Replacements in a nanobody against a TipAS domain

The target is a TipAS antibiotic-recognition domain-containing protein from Actinomycetes, or possibly one domain of it. The site is mostly helical and rich in aromatic side chains.

Target sequence: MTDARAGVRPGSAAANELAERHRASVGAYFDCAHSMQVCLGRPFVTDPGYRAFYDGVAPGLAVWLRDVVDANARAHGVDPEAAVWE

Starting nanobody, 124 residues: QVQLQESGGGLVQAGGSLRLSCAASGRSVRNYPMGWFRQAPGKEREFVATVFPNPDKTVYADFVKGRFTLSRDNAKNMVYLQMNSLKPEDTAVYYCGAQLSLTGLDDPSGYNYWGQGTQVTVSS

The two are predicted to dock like this:
């Protein structure tokens, strides 16, 4: 099991780069600000379908993904607890 | 465990309109990208439109050119496709899909749940 827990921590450079690649892929469809990406990350842990899907891939992956998105937003000057969809 | 059921297809003359519905059950789909795809005989499943959630943002295939409007009613757990100015080349089975993988919105391989489809036939 290679996974998010094996050394790619939320807030690390590697994790921030993953978050930016995800934001860019959504950006192919609409402009995705960091605050919007935070809003997209909240259902990973609050929605039972997303939680079951990602935790089925690897234990703890849903929470890790939310944490990665939030930490990247902080690195770009966005408070995840105050983030709203622009 | 999401079940999707399309309805509203039928036979219509060119220039006419149809409204397709996708009823979701088993779980709320408000947090998932929901899309419409179509498949004509002998062709691969083709992207039509998808709504990205929270808030709803809609993406359309280029061939739509403003003729179709996708909307969502989360209270009823329903997704709709209003199809206007229909052409014979719009003839196909139309499928509703839901995505959990959050990959390409226009890629049918990224959709985890599908309905059985509803036939739309546009006569000249």
């Amino acid at each position: 099991m290679t996974d998010a827990r094996a050394g790619v921590r939320p807030g690390s450079a590697a994790a921030n780069e993953l978050a930016e690649r995800h934001r860019a892929s959504v950006g192919a469809y609409f402009d995705c600000a960091h605050s919007m990406q935070v809003c997209l990350g909240r259902p990973f842990v609050t929605d039972p379908g997303y939680r079951a899907f990602y935790d089925g891939v690897a234990p703890g992956l849903a929470v890790w993904l939310r944490d990665v998105v939030d930490a990247n937003a902080r690195a770009h000057g966005v408070d995840p607890e105050a983030a709203v969809w622009e | 465990q999401v079940q999707l059921q399309e309805s509203g297809g039928g036979l219509v003359q060119a220039g006419g309109s149809l409204r397709l519905s996708c009823a979701a059950s088993g779980r709320s789909v408000r947090n998932y990208p929901m899309g419409w795809f179509r498949q004509a005989p002998g062709k691969e499943r083709e992207f039509v439109a998808t709504v990205f959630p929270n808030p709803d943002k809609t993406v359309y295939a280029d061939f739509v050119k403003g003729r179709f409007t996708l909307s969502r009613d989360n209270a009823k757990n329903m997704v709709y496709l209003q199809m206007n100015s229909l052409k014979p080349e719009d003839t196909a089975v139309y499928y509703c899909g839901a995505q959990l993988s959050l990959t390409g919105l226009d890629d049918p391989s990224g959709y985890n749940y599908w309905g059985q489809g509803t036939q739309v036939t546009v006569s000249s």

Both chains are numbered sequentially, with no antibody scheme. All structures and binding effects here are predictions, and none has been measured.

At the start, the binder's CDR1 meets target Asp47, Gly49 and Tyr50, while CDR2 lies against target Phe30, Leu40 and Trp85. CDR3 sets its leucines against target Tyr29, Phe44, Tyr50 and Phe53, and its backbone hydrogen-bonds to target Tyr54. Each step modifies the working design, meaning the best so far, and every replacement is in the binder.

The first step combines Tyr32Phe and Leu105Phe, and predicted binding deteriorates. Binder Tyr32 in CDR1 normally hydrogen-bonds to target Asp47 and the Gly49 backbone, while Leu105 in CDR3 rests on target Tyr29. The variant cannot be placed reliably, so its contacts cannot tell us which replacement is responsible.

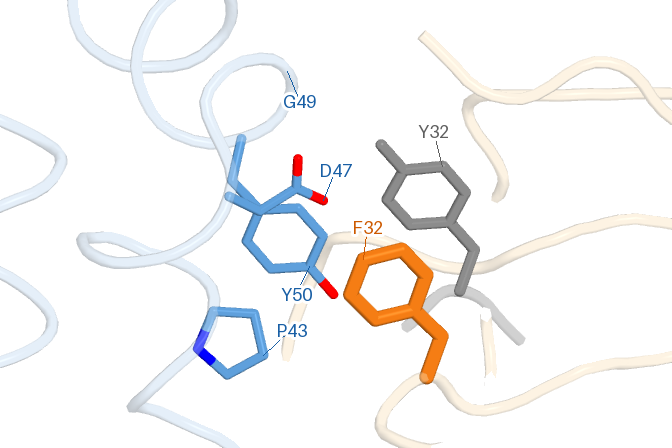
Tyr32Phe near target Pro43, Asp47, Gly49 and Tyr50, with the old side chain gray, the new one orange and target residues blue. These views use one predicted model apiece and draw its polar contacts as dashes; the discussion ignores those that don't recur across predictions.

For the binder carrying Pro33Ile and Leu102Ile, modelled association is on par with the working design. Position 33 in CDR1 only grazes target Tyr50 either way. In CDR3, Ile102 keeps target Phe44, trades target Tyr50 for His22 and Leu40, and makes a backbone hydrogen bond to that histidine. Binder Tyr32 loses target Asp47, so gains and losses may cancel. Neither replacement is kept.

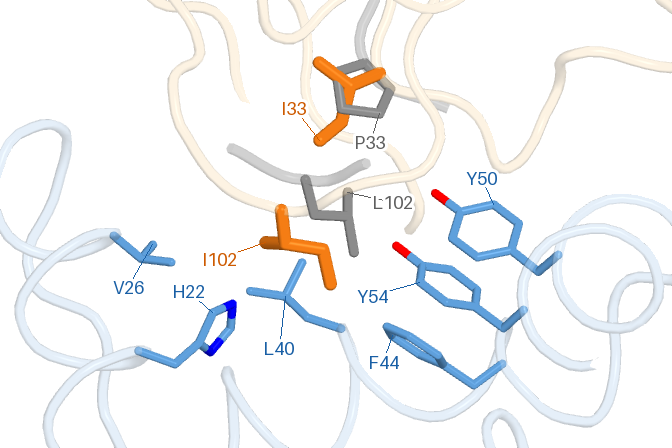
Pro33Ile and Leu102Ile with target His22, Leu40, Phe44 and Tyr50.

Given Asn54Tyr, the binder is predicted to bind better. The asparagine in CDR2 scarcely reaches target Trp85, whereas tyrosine lies against target Cys39, Leu40 and Trp85 and hydrogen-bonds to the cysteine's backbone. A ring with a polar tip seems to suit this hydrophobic patch, outweighing the contact that binder Pro55 loses with the tryptophan. Asn54Tyr joins the working design.

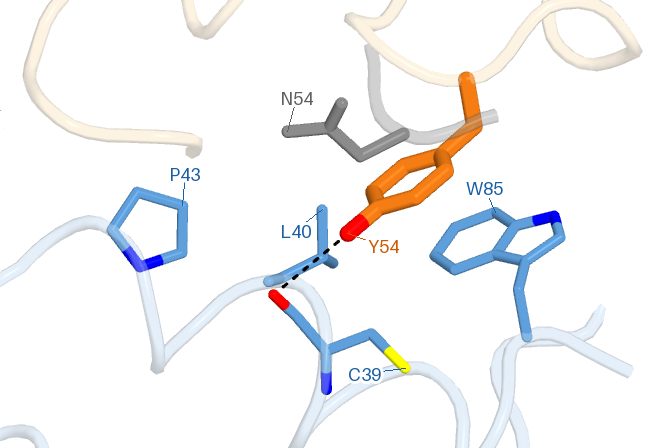
Asn54Tyr with target Cys39, Leu40, Pro43 and Trp85.

Next comes Thr103Ala, and computed binding improves. This CDR3 threonine only brushes target His22 and Ser25, and alanine makes no lasting contact. Next door, however, binder Leu102 gains a backbone hydrogen bond to target Tyr54, although the binder's own Tyr54 slips off target Cys39. Removing a beta-branched side chain may let the loop settle. The alanine is carried forward.

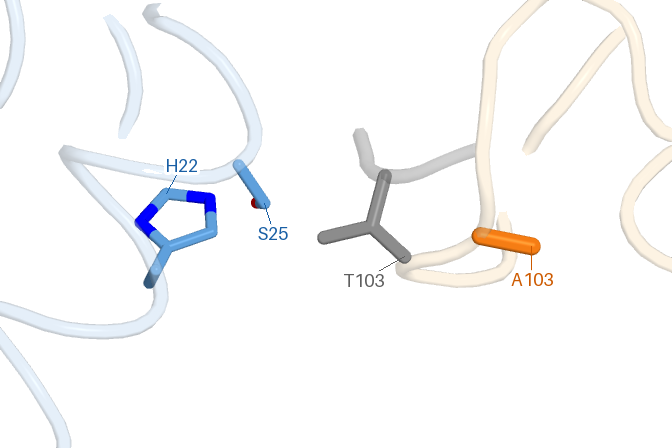
Thr103Ala beside target His22 and Ser25.

With Ser101Gly and Leu102Ser, association is predicted to be disfavored relative to the working design. Position 101 in CDR3 stays at the fringe of target Phe53 and Tyr54. Binder Ser102 loses the leucine's packing against target Phe44 and its backbone bond to target Tyr54, and binder Asn112 leaves target Phe53. Lost hydrophobic contact is a plausible cause, though this step cannot separate the replacements.

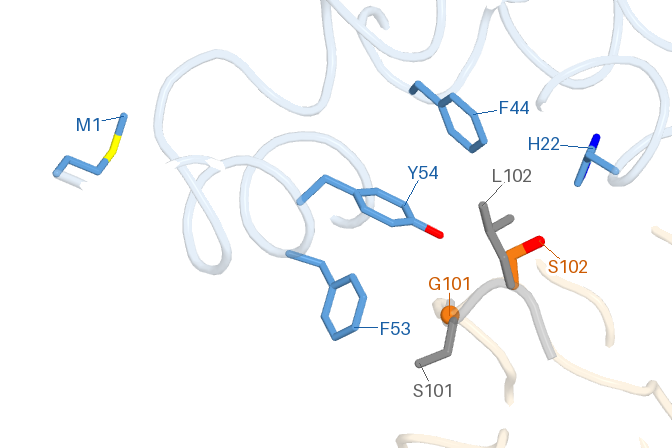
Ser101Gly and Leu102Ser with target His22, Phe44, Phe53 and Tyr54.

If the binder is given Leu102Ser alone, it is expected to bind worse. The same contacts with target Phe44 and Tyr54 fall away, so this replacement is enough to do harm. In this version of the loop, a small polar side chain apparently cannot make up for the leucine.

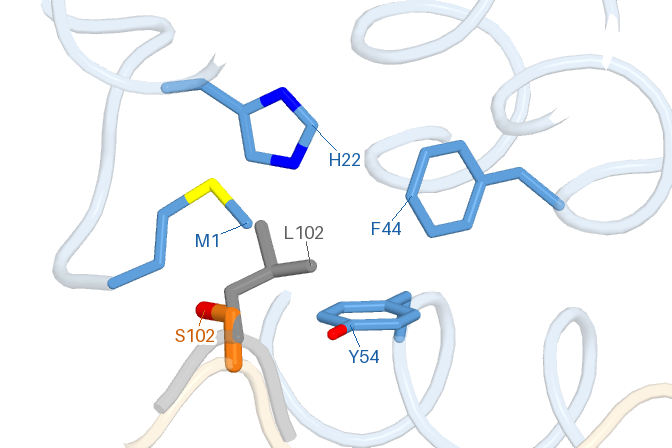
Leu102Ser with target His22, Phe44 and Tyr54.

The next step is Lys57Tyr, and predicted binding deteriorates sharply. The CDR2 lysine lies along target Phe30 and Trp85, while tyrosine keeps only the phenylalanine. Binder Leu102 gains target Leu40 but loses its bond to target Tyr54, and binder Asn112 loses target Phe53. The rigid ring may fit poorly enough to disturb CDR3 as well.

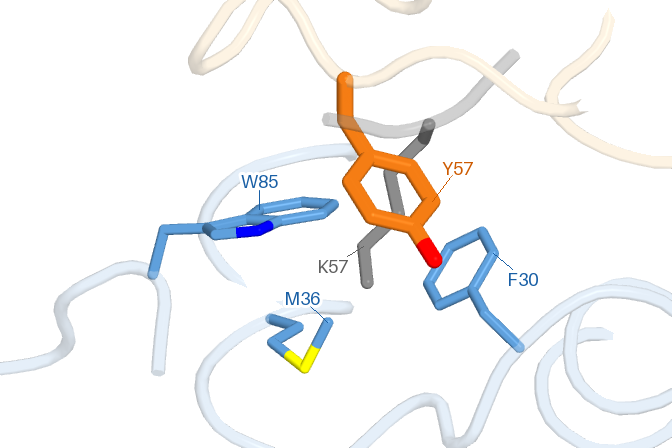
Lys57Tyr with target Phe30, Met36 and Trp85.

For the binder carrying Tyr54Leu and Leu100Pro, modelled association is strongly disfavored. Binder Leu54 holds target Trp85 but exchanges target Leu40 for Cys39. Pro100 in CDR3 keeps the leucine's contacts except target Gly49, and binder Leu102 again gains target Leu40 while losing its backbone bond. These modest shifts do not explain so large a drop, and either replacement could contribute.

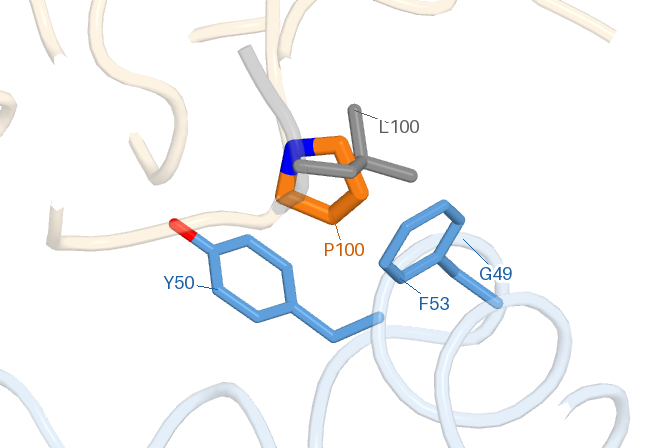
Leu100Pro with target Gly49, Tyr50 and Phe53.

Given Leu105Phe alone, the binder is expected to bind worse. The phenylalanine preserves the packing and backbone bond with target Tyr29 and also reaches target Val26. Despite some further gains, binder Leu100 loses target Gly49, binder Leu102 its bond to target Tyr54, and binder Asn112 its contact with target Phe53. The extra bulk seems to be accommodated at the expense of the rest of CDR3.

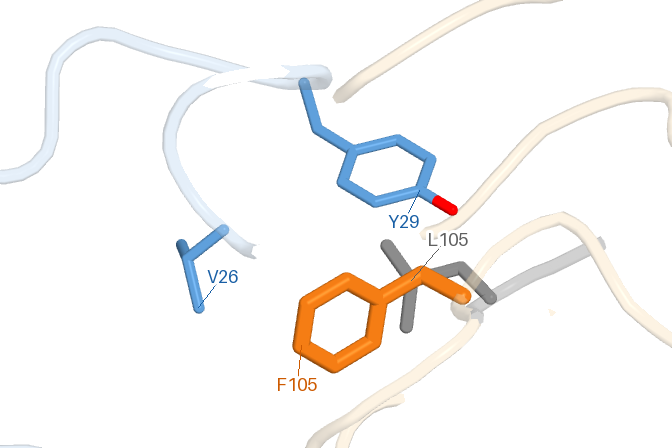
Leu105Phe with target Val26 and Tyr29.

With Leu100Pro on its own, computed binding deteriorates greatly. The leucine sits against target Gly49, Tyr50 and Phe53, with a backbone bond to target Tyr54. Here proline holds none of these, and binder Leu102 loses its backbone bond too. Since proline kept most contacts when paired with Tyr54Leu and still fared badly, its constraint on the loop's shape may be the common problem.

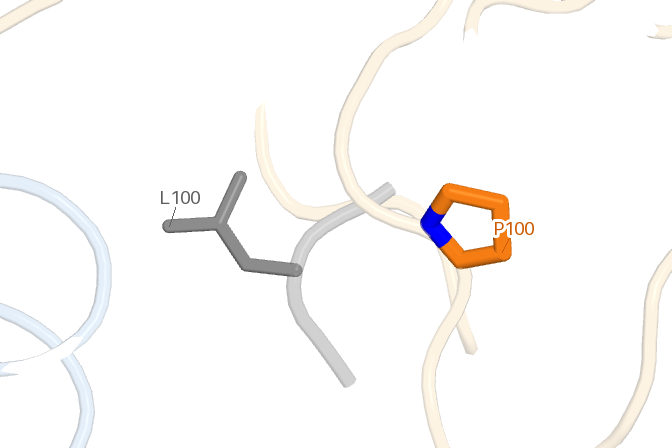
Leu100Pro, with the old binder laid onto the new pose and no target residue close enough to draw.

For the binder carrying Pro33Ile and Ser101Gly, predicted association is favored over the working design. Both positions touch the target only lightly before and after, and the clearer changes lie elsewhere. Binder Arg27, framework Phe47 and Tyr54 pick up target Gly49, Tyr29 and Cys39, respectively, while binder Tyr32 releases target Asp47 and binder Leu100 leaves target Gly49. Greater backbone freedom may let the nanobody reseat. Neither replacement is tested alone, so the credit belongs to the pair, and both are kept.

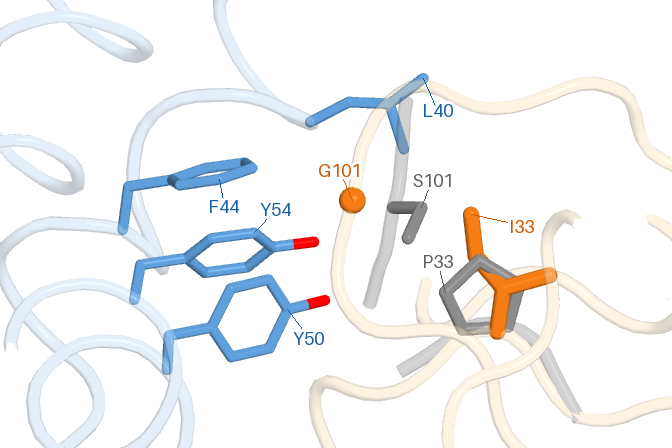
Pro33Ile and Ser101Gly near target Leu40, Phe44, Tyr50 and Tyr54, with the old binder laid onto the new pose.

If this binder is given Leu100Asp, it is predicted to bind far worse. The leucine now rests against target Tyr50 and Tyr54, still with a backbone bond to the latter. The variant finds no dependable binding position, plausibly because a short, charged side chain is costly to bury among aromatic rings.

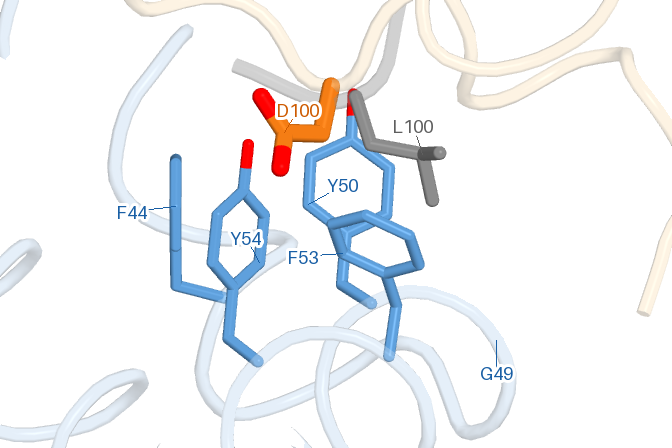
Leu100Asp near target Phe44, Tyr50, Phe53 and Tyr54, with the variant laid onto the earlier design's pose.

Leu102Ser returns on the current working design, and predicted binding is essentially unchanged. The leucine here contacts target His22, Leu40, Phe44 and Val69. Serine gives these up but hydrogen-bonds to target Tyr54, while the backbones of binder Gly101 and Gly104 bond to target His22 and Ser25. These polar contacts may repay the lost packing. The earlier Ser101Gly and Leu102Ser variant differs only in having proline at binder position 33, which suggests that the tolerance depends on Ile33. The leucine stays.

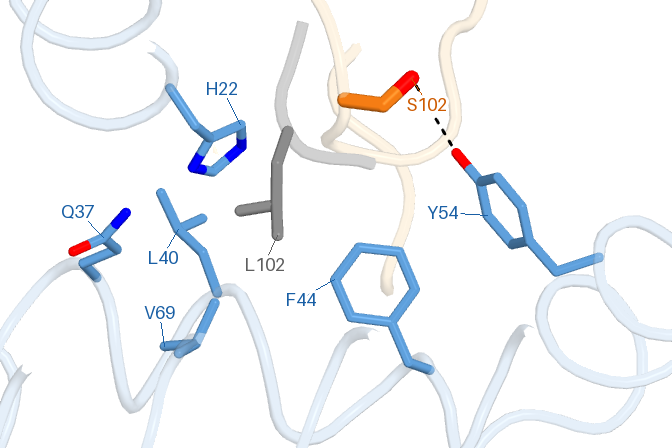
Leu102Ser among target His22, Leu40, Phe44, Tyr54 and Val69.

With Tyr32Phe alone, modelled association is strongly disfavored. Either ring lies against target Tyr50, and the tyrosine shows no hydrogen bond to the target in this design, so local contacts do not explain the result. Farther off, binder Tyr54 loses its bond to target Cys39, and the backbone bond of binder Leu100 moves from target Tyr54 to Tyr50. The hydroxyl may help maintain the overall seating, and a new salt bridge from binder Arg27 to target Asp47 evidently does not compensate.

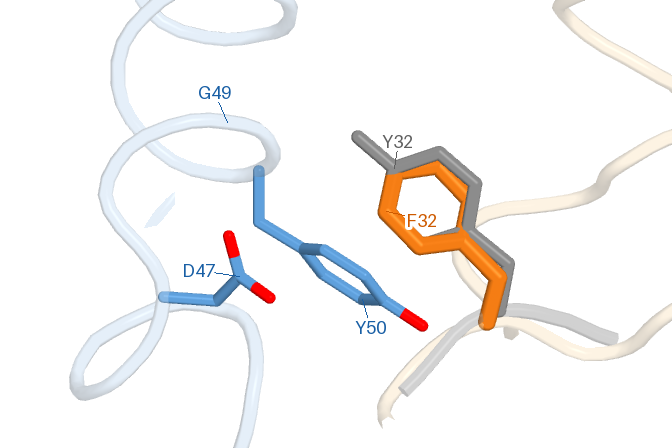
Tyr32Phe with target Asp47, Gly49 and Tyr50.

Given Lys57Trp, the binder is predicted to bind worse. Tryptophan retains both target Phe30 and Trp85, but CDR3 rearranges. Alongside some new contacts, binder Leu102 loses target His22 and Val69, and binder Leu105 loses target Val26. As with tyrosine, the cost of a ring may be paid elsewhere in the interface.

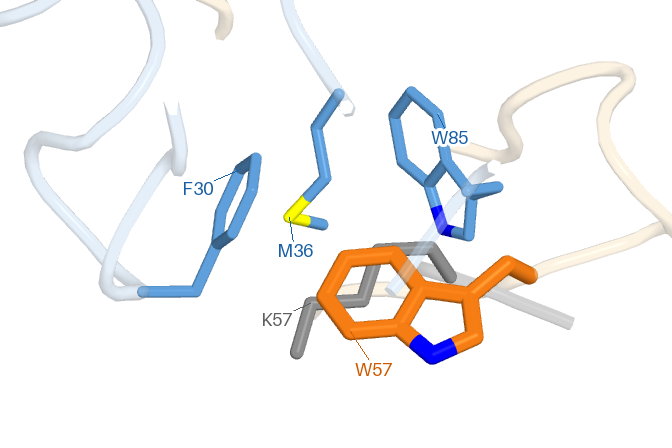
Lys57Trp with target Phe30, Met36 and Trp85.

With Lys57Met, computed binding deteriorates steeply. Methionine resembles the flexible stem that lysine lays against target Phe30 and Trp85, yet no trustworthy complex emerges. Every replacement tried here removes the positive charge, so that charge may matter, although the lysine shows no salt bridge to the target.

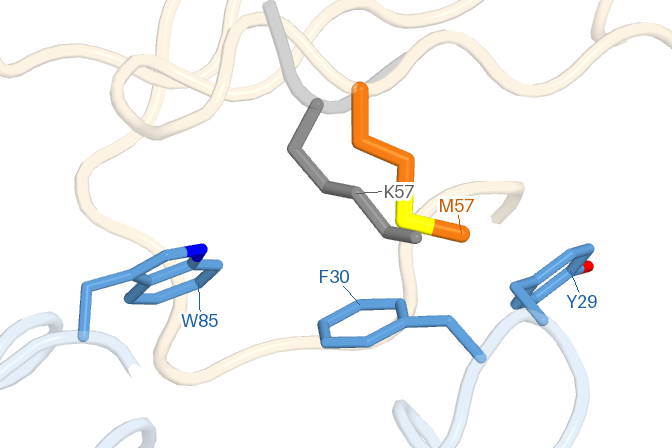
Lys57Met with target Tyr29, Phe30 and Trp85.

The best design overall carries Pro33Ile, Asn54Tyr, Ser101Gly and Thr103Ala. It is predicted to bind far better than the starting nanobody, with a confidently modelled interface.

Final sequence: QVQLQESGGGLVQAGGSLRLSCAASGRSVRNYIMGWFRQAPGKEREFVATVFPYPDKTVYADFVKGRFTLSRDNAKNMVYLQMNSLKPEDTAVYYCGAQLGLAGLDDPSGYNYWGQGTQVTVSS

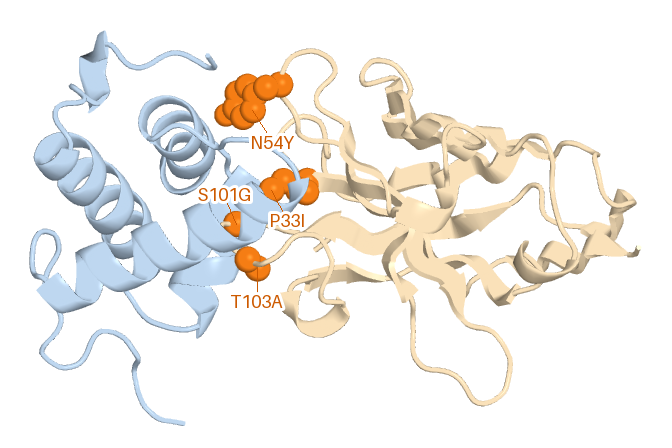
The final complex, with the target pale blue, the binder pale orange and side chains that differ from the start as orange spheres.

Against this target, the predictions favor hydrophobic side chains fitted to the aromatic surface and supported by backbone hydrogen bonds. In the binder's CDR2, that means tyrosine at 54 to cover target Cys39, Leu40 and Trp85, and lysine at 57 along target Phe30 and Trp85. In CDR1, it means Tyr32, hydroxyl included, against target Tyr50. In CDR3, they favor Leu100 against target Tyr50 and Tyr54, leucine over phenylalanine at 105, and Leu102 by target Phe44, where serine is tolerated only in the reseated design.

Binder positions with little direct contact count too, with alanine preferred at 103, and Ile33 together with Gly101. The predictions argue against proline or aspartate at 100, phenylalanine at 32, and aromatics or methionine at 57, even where the new side chain keeps its local contacts.